Q: A phenylalanine, the second of two in a row, sits in a loop near the end of ribosomal protein uL23 from Finegoldia magna. That protein is the target, and the binder is a nanobody.

Target: MKSPYDIILKPIISEDSMEKMEDKKYVFKVDKNANKIEIRNAIEKIFDVKVKSVNTMNVKGKVKRMGAHSGKRSDWKKAIVALTEDSKEIEFFEGM

Starting nanobody: EVQLVESGGGLVQAGGSLRLSCVASGITGGTFEMAWYRQPPGNERDWVATIKLGLLRYADSVKGRFTVSRDNAKNTLYLQMNSLEPEDTATYYCWDNVFEIWGQGTLVTVSS

Backbone model:
């Protein structure tokens, strides 16, 4: 059984994801094999919040040209986690 | 822009102690996950310790001797190194998982 800390790998911080935070939506990189139920439970346990919904998508690794060769980064799973209106917010930069 | 600056390295006798610091600039508050790595001379960078939302993890080779901690008010990650051995000689690097950045490193030399 994977630990919640092994399911939720890191927050995705970008202009778009920071805008979503205003609507209590948070974007994470998650374990590729995790399902929505595991992701919900992990987020609620780690952050002590109430999850409304989880949307996931598989993201293809980018191909990077290196001279005459190319390499592909590993595919990964992205999760967009929406919290309920009465939930507290998630604060990534406050540590515990 | 986000930068990590390590300090606290130096020359120390075997059995001694050092405390490394990693100051993060361009971030406010703490961060989701930070780690220490080390690169022994002529070798690859090896993982040492991680702090992730208060969860602490250590490489087997340093368990019981090293302690990672964070002071969010100072935006600083620490590595307390006790009972140092010559094989701990390396350049120590701070890593931030969210921004995927490394510090420049601080050299630790442990003499026998």
């Amino acid at each position: 059984m994977k630990s919640p800390y092994d399911i939720i790998l890191k927050p995705i911080i970008s202009e778009d994801s920071m805008e979503k935070m205003e609507d209590k939506k948070y974007v994470f990189k998650v374990d590729k094999n995790a399902n929505k139920i595991e992701i919900r439970n992990a987020i609620e346990k780690i952050f002590d919040v109430k999850v409304k919904s989880v949307n996931t998508m598989n993201v293809k690794g980018k191909v990077k040209r290196m001279g005459a060769h190319s390499g592909k980064r590993s595919d990964w799973k992205k999760a967009i986690v929406a919290l309920t209106e009465d939930s507290k917010e998630i604060e990534f930069f406050e540590g515990m | 822009e986000v930068q990590l600056v390590e300090s606290g390295g130096g020359l120390v006798q075997a059995g001694g102690s050092l405390r490394l610091s990693c100051v993060a600039s361009g971030i406010t508050g703490g961060t989701f996950e930070m780690a220490w790595y080390r690169q022994p001379p002529g070798n690859e960078r090896d993982w040492v310790a991680t702090i992730k939302l208060g969860l602490l993890r250590y490489a087997d080779s340093v368990k019981g001797r090293f302690t990672v901690s964070r002071d969010n008010a100072k935006n600083t990650l620490y590595l307390q190194m006790n009972s140092l051995e010559p094989e701990d000689t390396a350049t120590y690097y701070c890593w931030d998982n969210v921004f995927e950045i490394w510090g420049q490193g601080t050299l630790v030399t442990v003499s026998s």

How should I read the comparisons?

A: Every structure and outcome here is a computed prediction, untested by experiment. Numbering runs sequentially along each chain, without an antibody scheme. Edited residues are always the binder's, and their contact partners the target's.

Q: In CDR1, Gly29 grazes the target's Phe93 and Gly30 hydrogen-bonds to its backbone. In CDR2, Lys52 bonds to the backbone of Tyr5, Ile8 and Leu9. What does G29Y/G30K/K52R do to binding?

A: It weakens predicted binding. No reliable pose emerges, so the cause is unclear.

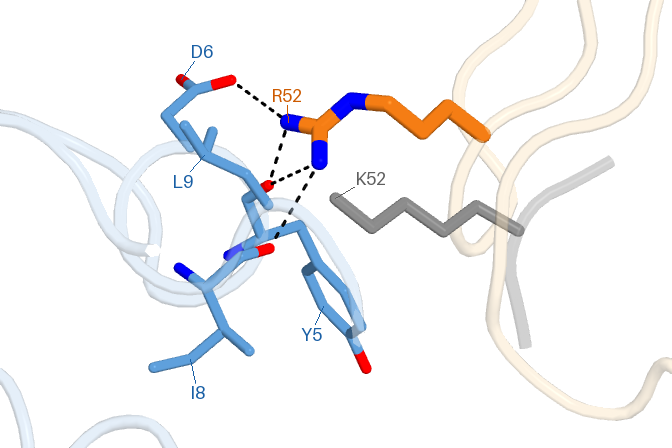
K52R beside target Tyr5, Asp6, Ile8 and Leu9, with the old side chain gray, the new orange and target residues blue. In every panel, a dashed line is a polar contact in that particular model; the text counts only contacts that most of the models share.

Q: Does G30S/K52Y/L55Y hurt or help? Besides those two hydrogen-bonding residues, it replaces Leu55, which rests against the target's Tyr5.

A: It is predicted to hurt, and the placement is uncertain. Tyrosine probably cannot reproduce lysine's bonds to several backbone carbonyls at once.

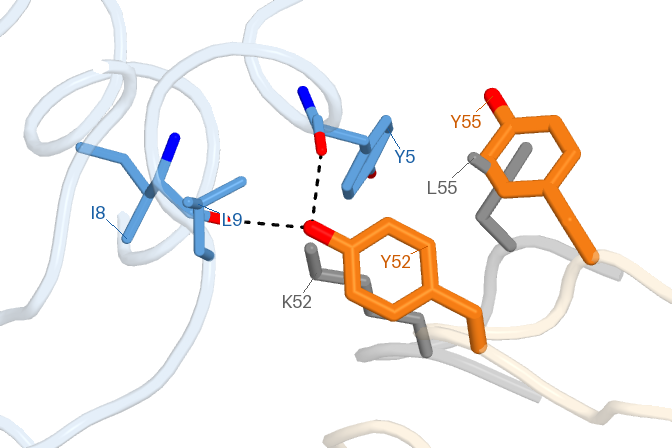
K52Y/L55Y near target Tyr5, Ile8 and Leu9.

Q: What happens with I27V/T31S/F32L/E100I? Ile27 has no steady partner, Thr31 brushes Phe92 and Phe93, Phe32 covers Leu9 through Pro11, and CDR3's Glu100 forms a salt bridge with Lys10.

A: Modelled binding gets weaker. The new contacts are unresolved, though isoleucine cannot keep a salt bridge.

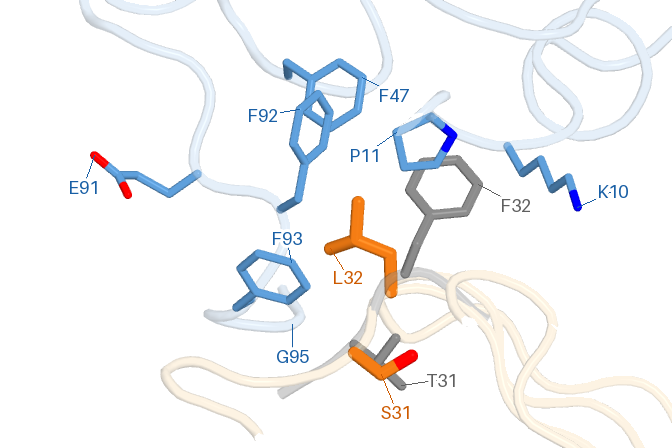
F32L/T31S overlaid on the earlier pose, near target Lys10, Pro11, Phe92 and Phe93.

Q: Leu53 lies against the target's Tyr5 and Phe47. What does changing it alongside Phe32 and Lys52, in F32V/K52L/L53F, do?

A: It lowers expected affinity, with no dependable pose. Leucine's side chain cannot donate the hydrogen bonds Lys52 makes, which may contribute.

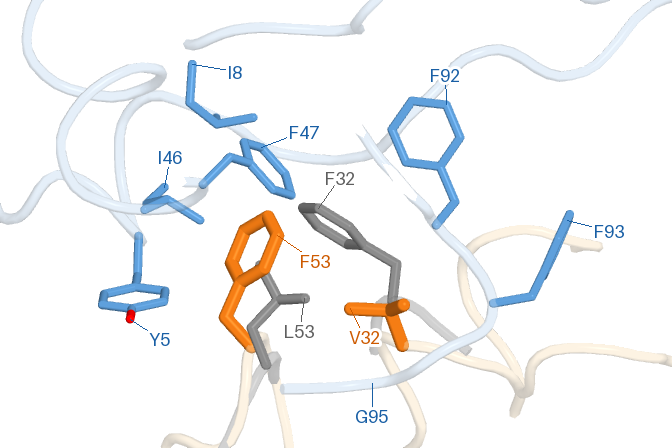
L53F/F32V overlaid on the earlier pose, near target Tyr5, Ile46 and Phe47.

Q: Is T28P/G30V/I51Y/E100Q a help or a hindrance? Thr28 skims Phe93, Gly30 bonds to it, Ile51 lacks a stable contact, and Glu100 pairs with Lys10.

A: A hindrance, by prediction. The geometry is uncertain, but proline and valine could restrict CDR1, and glutamine removes the charge facing the target's Lys10.

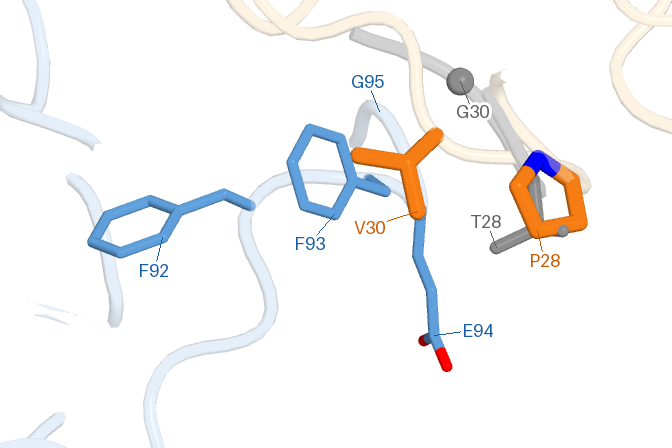
G30V/T28P overlaid on the earlier pose, near target Phe92, Phe93 and Glu94.

Q: Arg57 forms a salt bridge with the target's Asp6, and Asn97 hydrogen-bonds to Leu9 and Lys10. What if we go with T31I/L53Y/R57Y/N97D?

A: Computed binding weakens, without a trustworthy structure. Losing the charge pair with Asp6 is one possible cause.

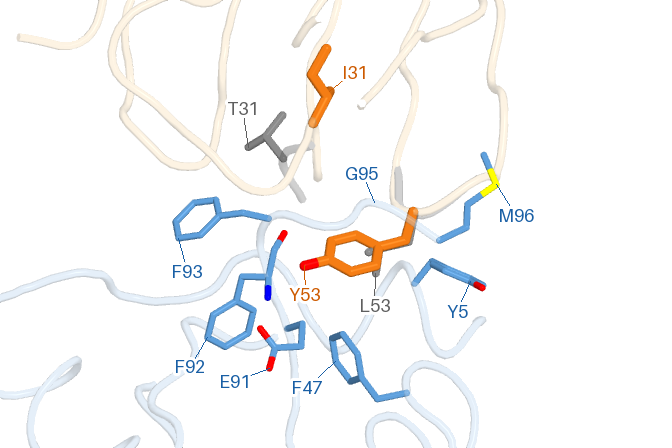
L53Y/T31I overlaid on the earlier pose, near target Tyr5, Phe47 and Phe92.

Q: Val98 in CDR3 sits against the target's Pro11. What does G29T/T31S/R57G/V98I do?

A: It weakens predicted binding and leaves the pose unsettled. The binder again loses Arg57, though four simultaneous edits prevent assigning blame.

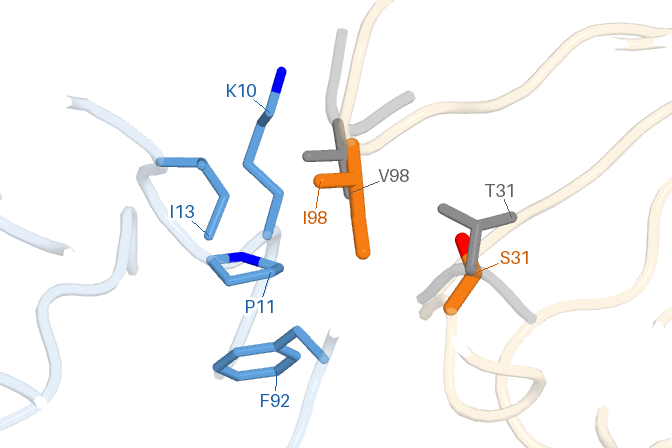
V98I/T31S near target Lys10, Pro11, Ile13 and Phe92.

Q: Say whether G30L/K52R/N97D/V98T hurts or helps. It replaces three residues that bond to target backbone, plus the valine on Pro11.

A: It hurts in the model. With no credible arrangement of the complex, contacts cannot explain why.

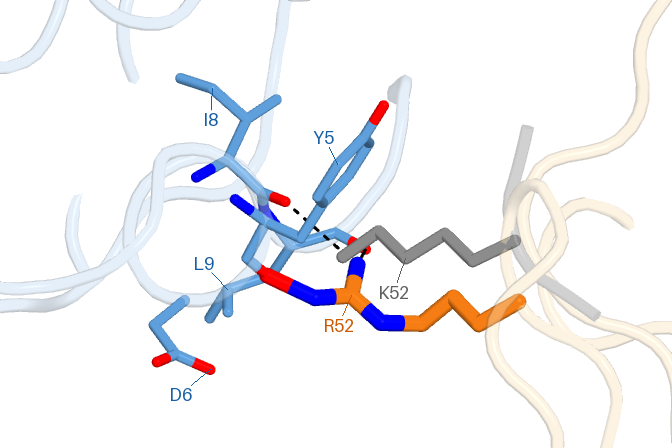
K52R near target Tyr5, Asp6, Ile8 and Leu9.

Q: What happens with K52L/N97Q/V98W? All three old residues meet the target between Tyr5 and Pro11.

A: Predicted binding falls, so the start remains the best design so far. No clear pose emerges; lost lysine hydrogen bonds or crowding by tryptophan could be responsible.

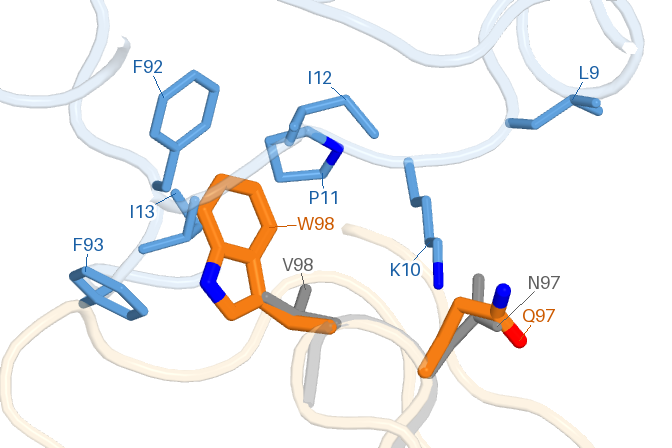
V98W/N97Q overlaid on the earlier pose, near target Leu9, Lys10, Pro11 and Ile13.

Q: Glu33 in CDR1 only brushes the target's Leu9, while Gly29 and Gly30 sit by Phe93. What does G29Y/G30K/E33W do?

A: It greatly strengthens predicted binding, and this variant becomes the best design so far. The pose shifts. Tyr29 lies against Phe93, Lys30 runs along Glu91 through Glu94 with a backbone bond to Phe92, and Trp33 covers Leu9, Lys10, Pro11 and Phe47.

The binder's Thr28 and Thr31 gain backbone bonds to Glu94 and Phe92 respectively, while Phe32 leaves Lys10 and Pro11, and Lys52 loses its bond to Leu9. Tryptophan plausibly suits this largely nonpolar patch better than glutamate, and backbone pairing may steady the target's loop. The same two glycine edits fare worse alongside K52R, so context matters.

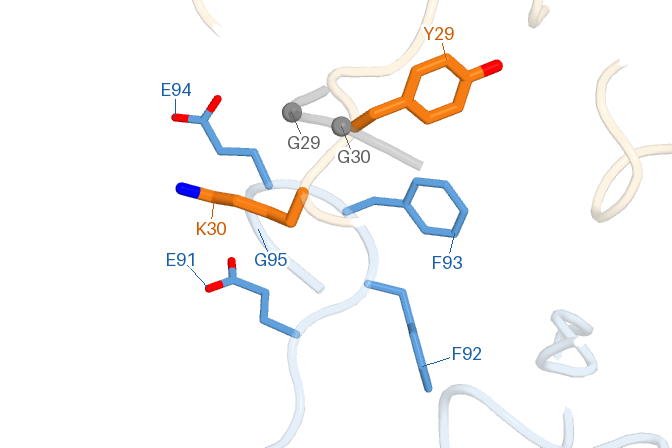
G30K/G29Y near target Glu91, Phe92, Phe93 and Glu94.

Q: From that design, does K30P/W33A/L53Y help or hurt? Lys30 lines the target's Phe92 loop, and Trp33 and Leu53 share Phe47.

A: It hurts badly, by prediction, and yields no reliable pose. Alanine removes a broad packing surface, and proline may disturb the backbone pairing.

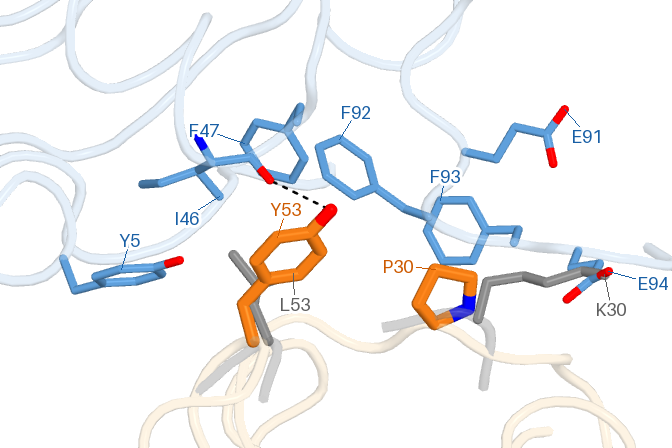
K30P/L53Y near target Tyr5, Phe47 and Glu91 through Glu94.

Q: What about T28S/W33Y/K52R/L53I? Thr28 touches Glu94, Trp33 covers the patch around Pro11, and Lys52 and Leu53 meet Tyr5.

A: Modelled binding gets much weaker, and the contacts are uncertain. Each edit keeps its chemical class, which suggests that exact shape matters at one or more of these positions.

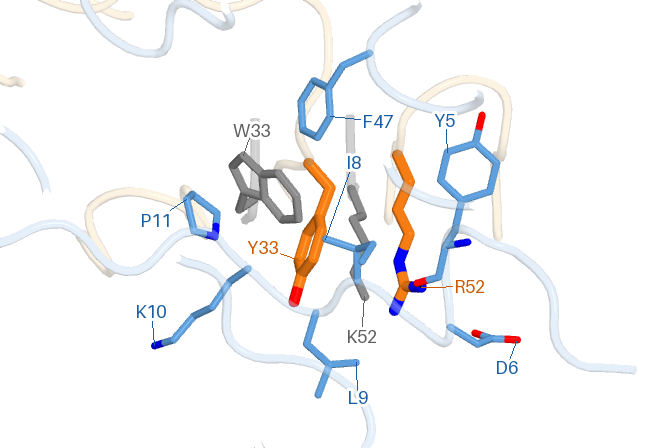
K52R/W33Y near target Tyr5, Leu9, Pro11 and Phe47.

Q: Thr31 bonds to Phe92, Leu53 touches Tyr5 and Phe47, Asn97 bonds through its backbone to Lys10, and Val98 contacts Pro11, Ile13 and Phe93. What does T31M/L53I/N97D/V98I do?

A: It strengthens predicted binding, and all four edits carry forward. Met31 keeps the backbone bond to Phe92, gives up threonine's side-chain bond, and reaches Phe47. The other three keep their partners.

Elsewhere, Lys30 gains a salt bridge with Glu91 but stops packing against Phe92. Trp33 picks up Phe92 and trades packing against Leu9 for a hydrogen bond to its backbone, while Lys52 loses its bond to Ile8. Methionine may fill space between the target's rings, and aspartate may suit the positive Lys10, but neither effect is isolated.

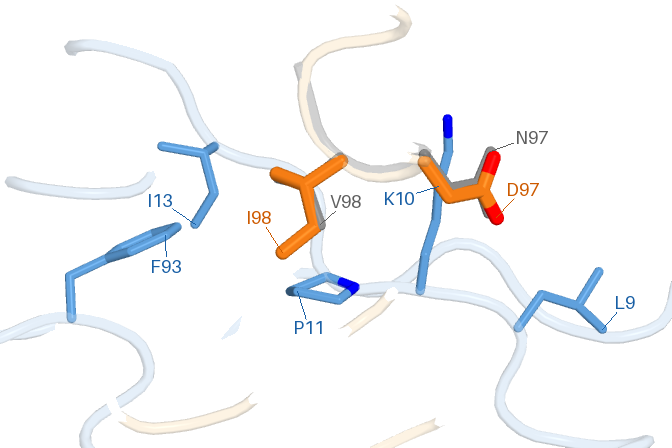
V98I/N97D near target Lys10, Pro11, Ile13 and Phe93.

Q: Does W33E/L55P/R57S/D97S hurt or help? Trp33 now spans Pro11, Phe47 and Phe92, while Leu55, Arg57 and Asp97 meet Tyr5, Asp6 and Lys10 respectively.

A: It is expected to hurt severely. There is no convincing pose, but losing both the large ring and the Asp6 salt bridge is a plausible reason.

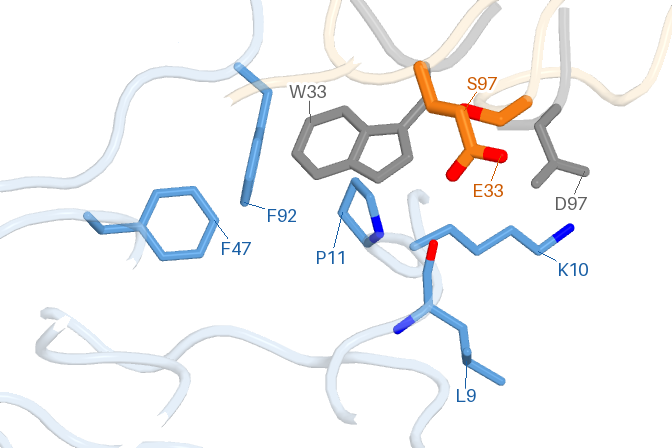
W33E/D97S overlaid on the earlier pose, near target Lys10, Pro11, Phe47 and Phe92.

Q: And if we go with M31S/W33E/L55E/D97N? Met31 and Trp33 share Phe47 and Phe92, Leu55 touches Tyr5, and Asp97 bonds to Lys10.

A: Predicted binding drops sharply. Ser31 has no lasting contact, and Glu33 merely grazes Leu9. Glu55 still meets Tyr5 but brings negative charge near Asp6. Lys30 and Ile98 both lose Phe93. Asn97 adds packing against Lys10, and Phe32 against Ile8 through Lys10, apparently too little to offset the lost nonpolar contact and likely repulsion.

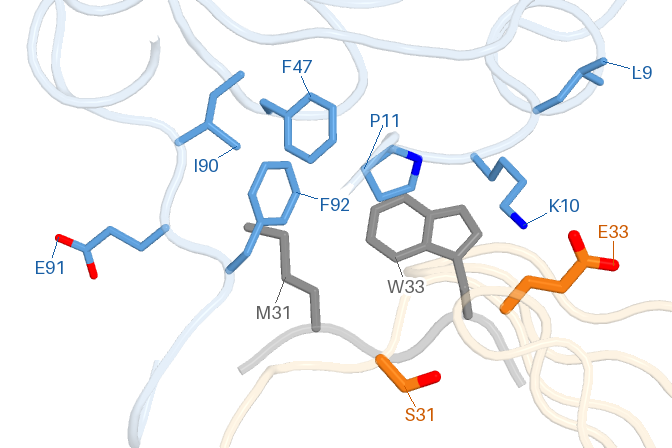
W33E/M31S near target Leu9, Pro11, Phe47 and Phe92.

Q: Ile53 contacts Tyr5 and Phe47, Arg57 pairs with Asp6, and Asp97 bonds to Lys10. What does I53L/R57K/D97N do?

A: It weakens computed binding. Leu53 touches only Phe47, Lys57 keeps the salt bridge, and Asn97 keeps its bond while packing against Lys10. Trp33 exchanges Phe92 for Tyr5 and Leu9, and Lys30 gains packing against Phe92. These mixed changes offer no clear explanation, though losing the negative charge near Lys10 may matter.

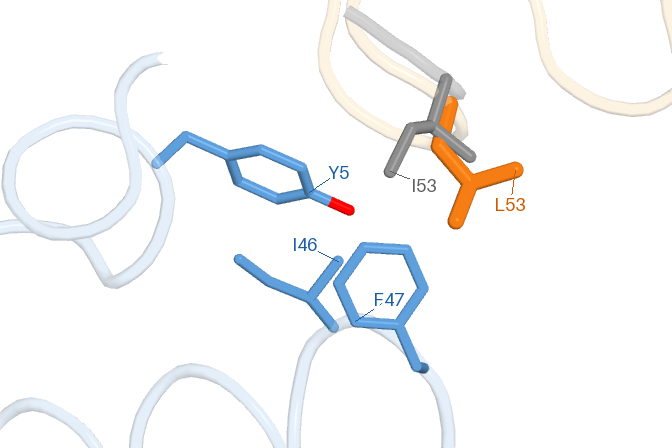
I53L near target Tyr5, Ile46 and Phe47.

Q: Say whether Y29R/K30R/K52R helps or hurts. Tyr29 rests on Phe93, Lys30 pairs with Glu91, and Lys52 bonds to the backbone of Tyr5 and Leu9.

A: It hurts, according to the prediction. Arg29 and Arg30 keep their predecessors' contacts, but Arg52 retains only the bond to Tyr5. Lysine's compact tip may fit those carbonyls better than arginine's broad one, although the other edits could contribute.

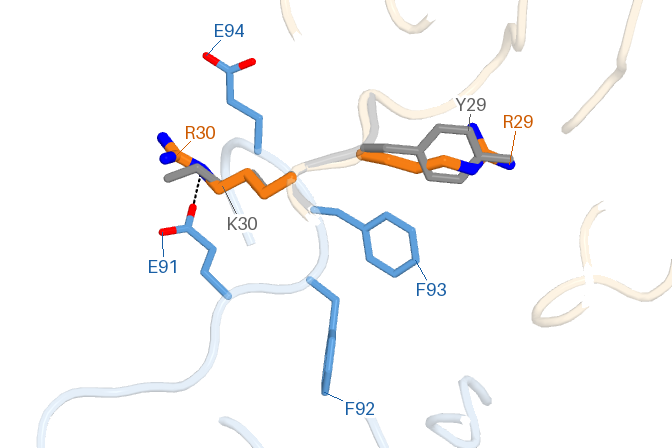
K30R/Y29R near target Glu91 through Glu94.

Q: Ile27 now touches Phe93, Thr28 packs against and bonds to Glu94, and Phe99 contacts Ile13 and Phe93. What happens with I27V/T28E/F99L?

A: Predicted binding gets far weaker. Val27 and Leu99 keep Phe93, but Leu99 misses Ile13, and Glu28 keeps only its backbone bond. Met31 loses its bond to Phe92, Trp33 its packing there, and Arg57 its salt bridge, despite new contacts from Lys30 to Phe92 and Ile53 to Tyr5. Smaller nonpolar residues and an acid beside the target's Glu94 may loosen the whole interface.

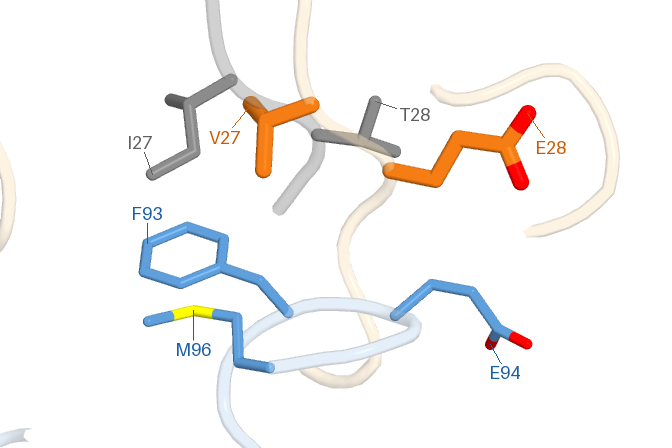
T28E/I27V near target Phe93, Glu94 and Met96.

Q: Which design is best overall?

A: The one combining G29Y/G30K/E33W with T31M/L53I/N97D/V98I. It has a confidently modelled interface and is predicted to bind far better than the start.

Its sequence: EVQLVESGGGLVQAGGSLRLSCVASGITYKMFWMAWYRQPPGNERDWVATIKIGLLRYADSVKGRFTVSRDNAKNTLYLQMNSLEPEDTATYYCWDDIFEIWGQGTLVTVSS

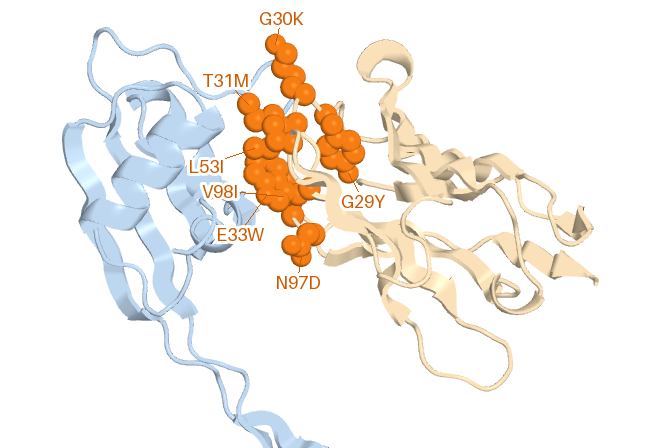
The final complex, target pale blue and binder pale orange, with side chains that differ from the start as orange spheres.

Q: What does this target want from a binder?

A: The predictions favor a CDR1 whose backbone pairs with the target's Phe92 and Glu94, with Met31 and Trp33 supplying nonpolar bulk against Phe47 and Phe92. They favor nonpolar or aromatic side chains at binder positions 27, 29, 98 and 99 around Phe93, and aliphatic ones at 53 and 55 against Tyr5. Binder Lys52 supplies hydrogen bonds to target backbone, while Lys30, Arg57 and Glu100 complement the target's Glu91, Asp6 and Lys10.

They argue against replacing the binder's Lys52 or Arg57, shrinking Trp33 or Phe99, and placing acids beside the target's Asp6 or Glu94. Because the edits always come in groups, each preference remains an inference.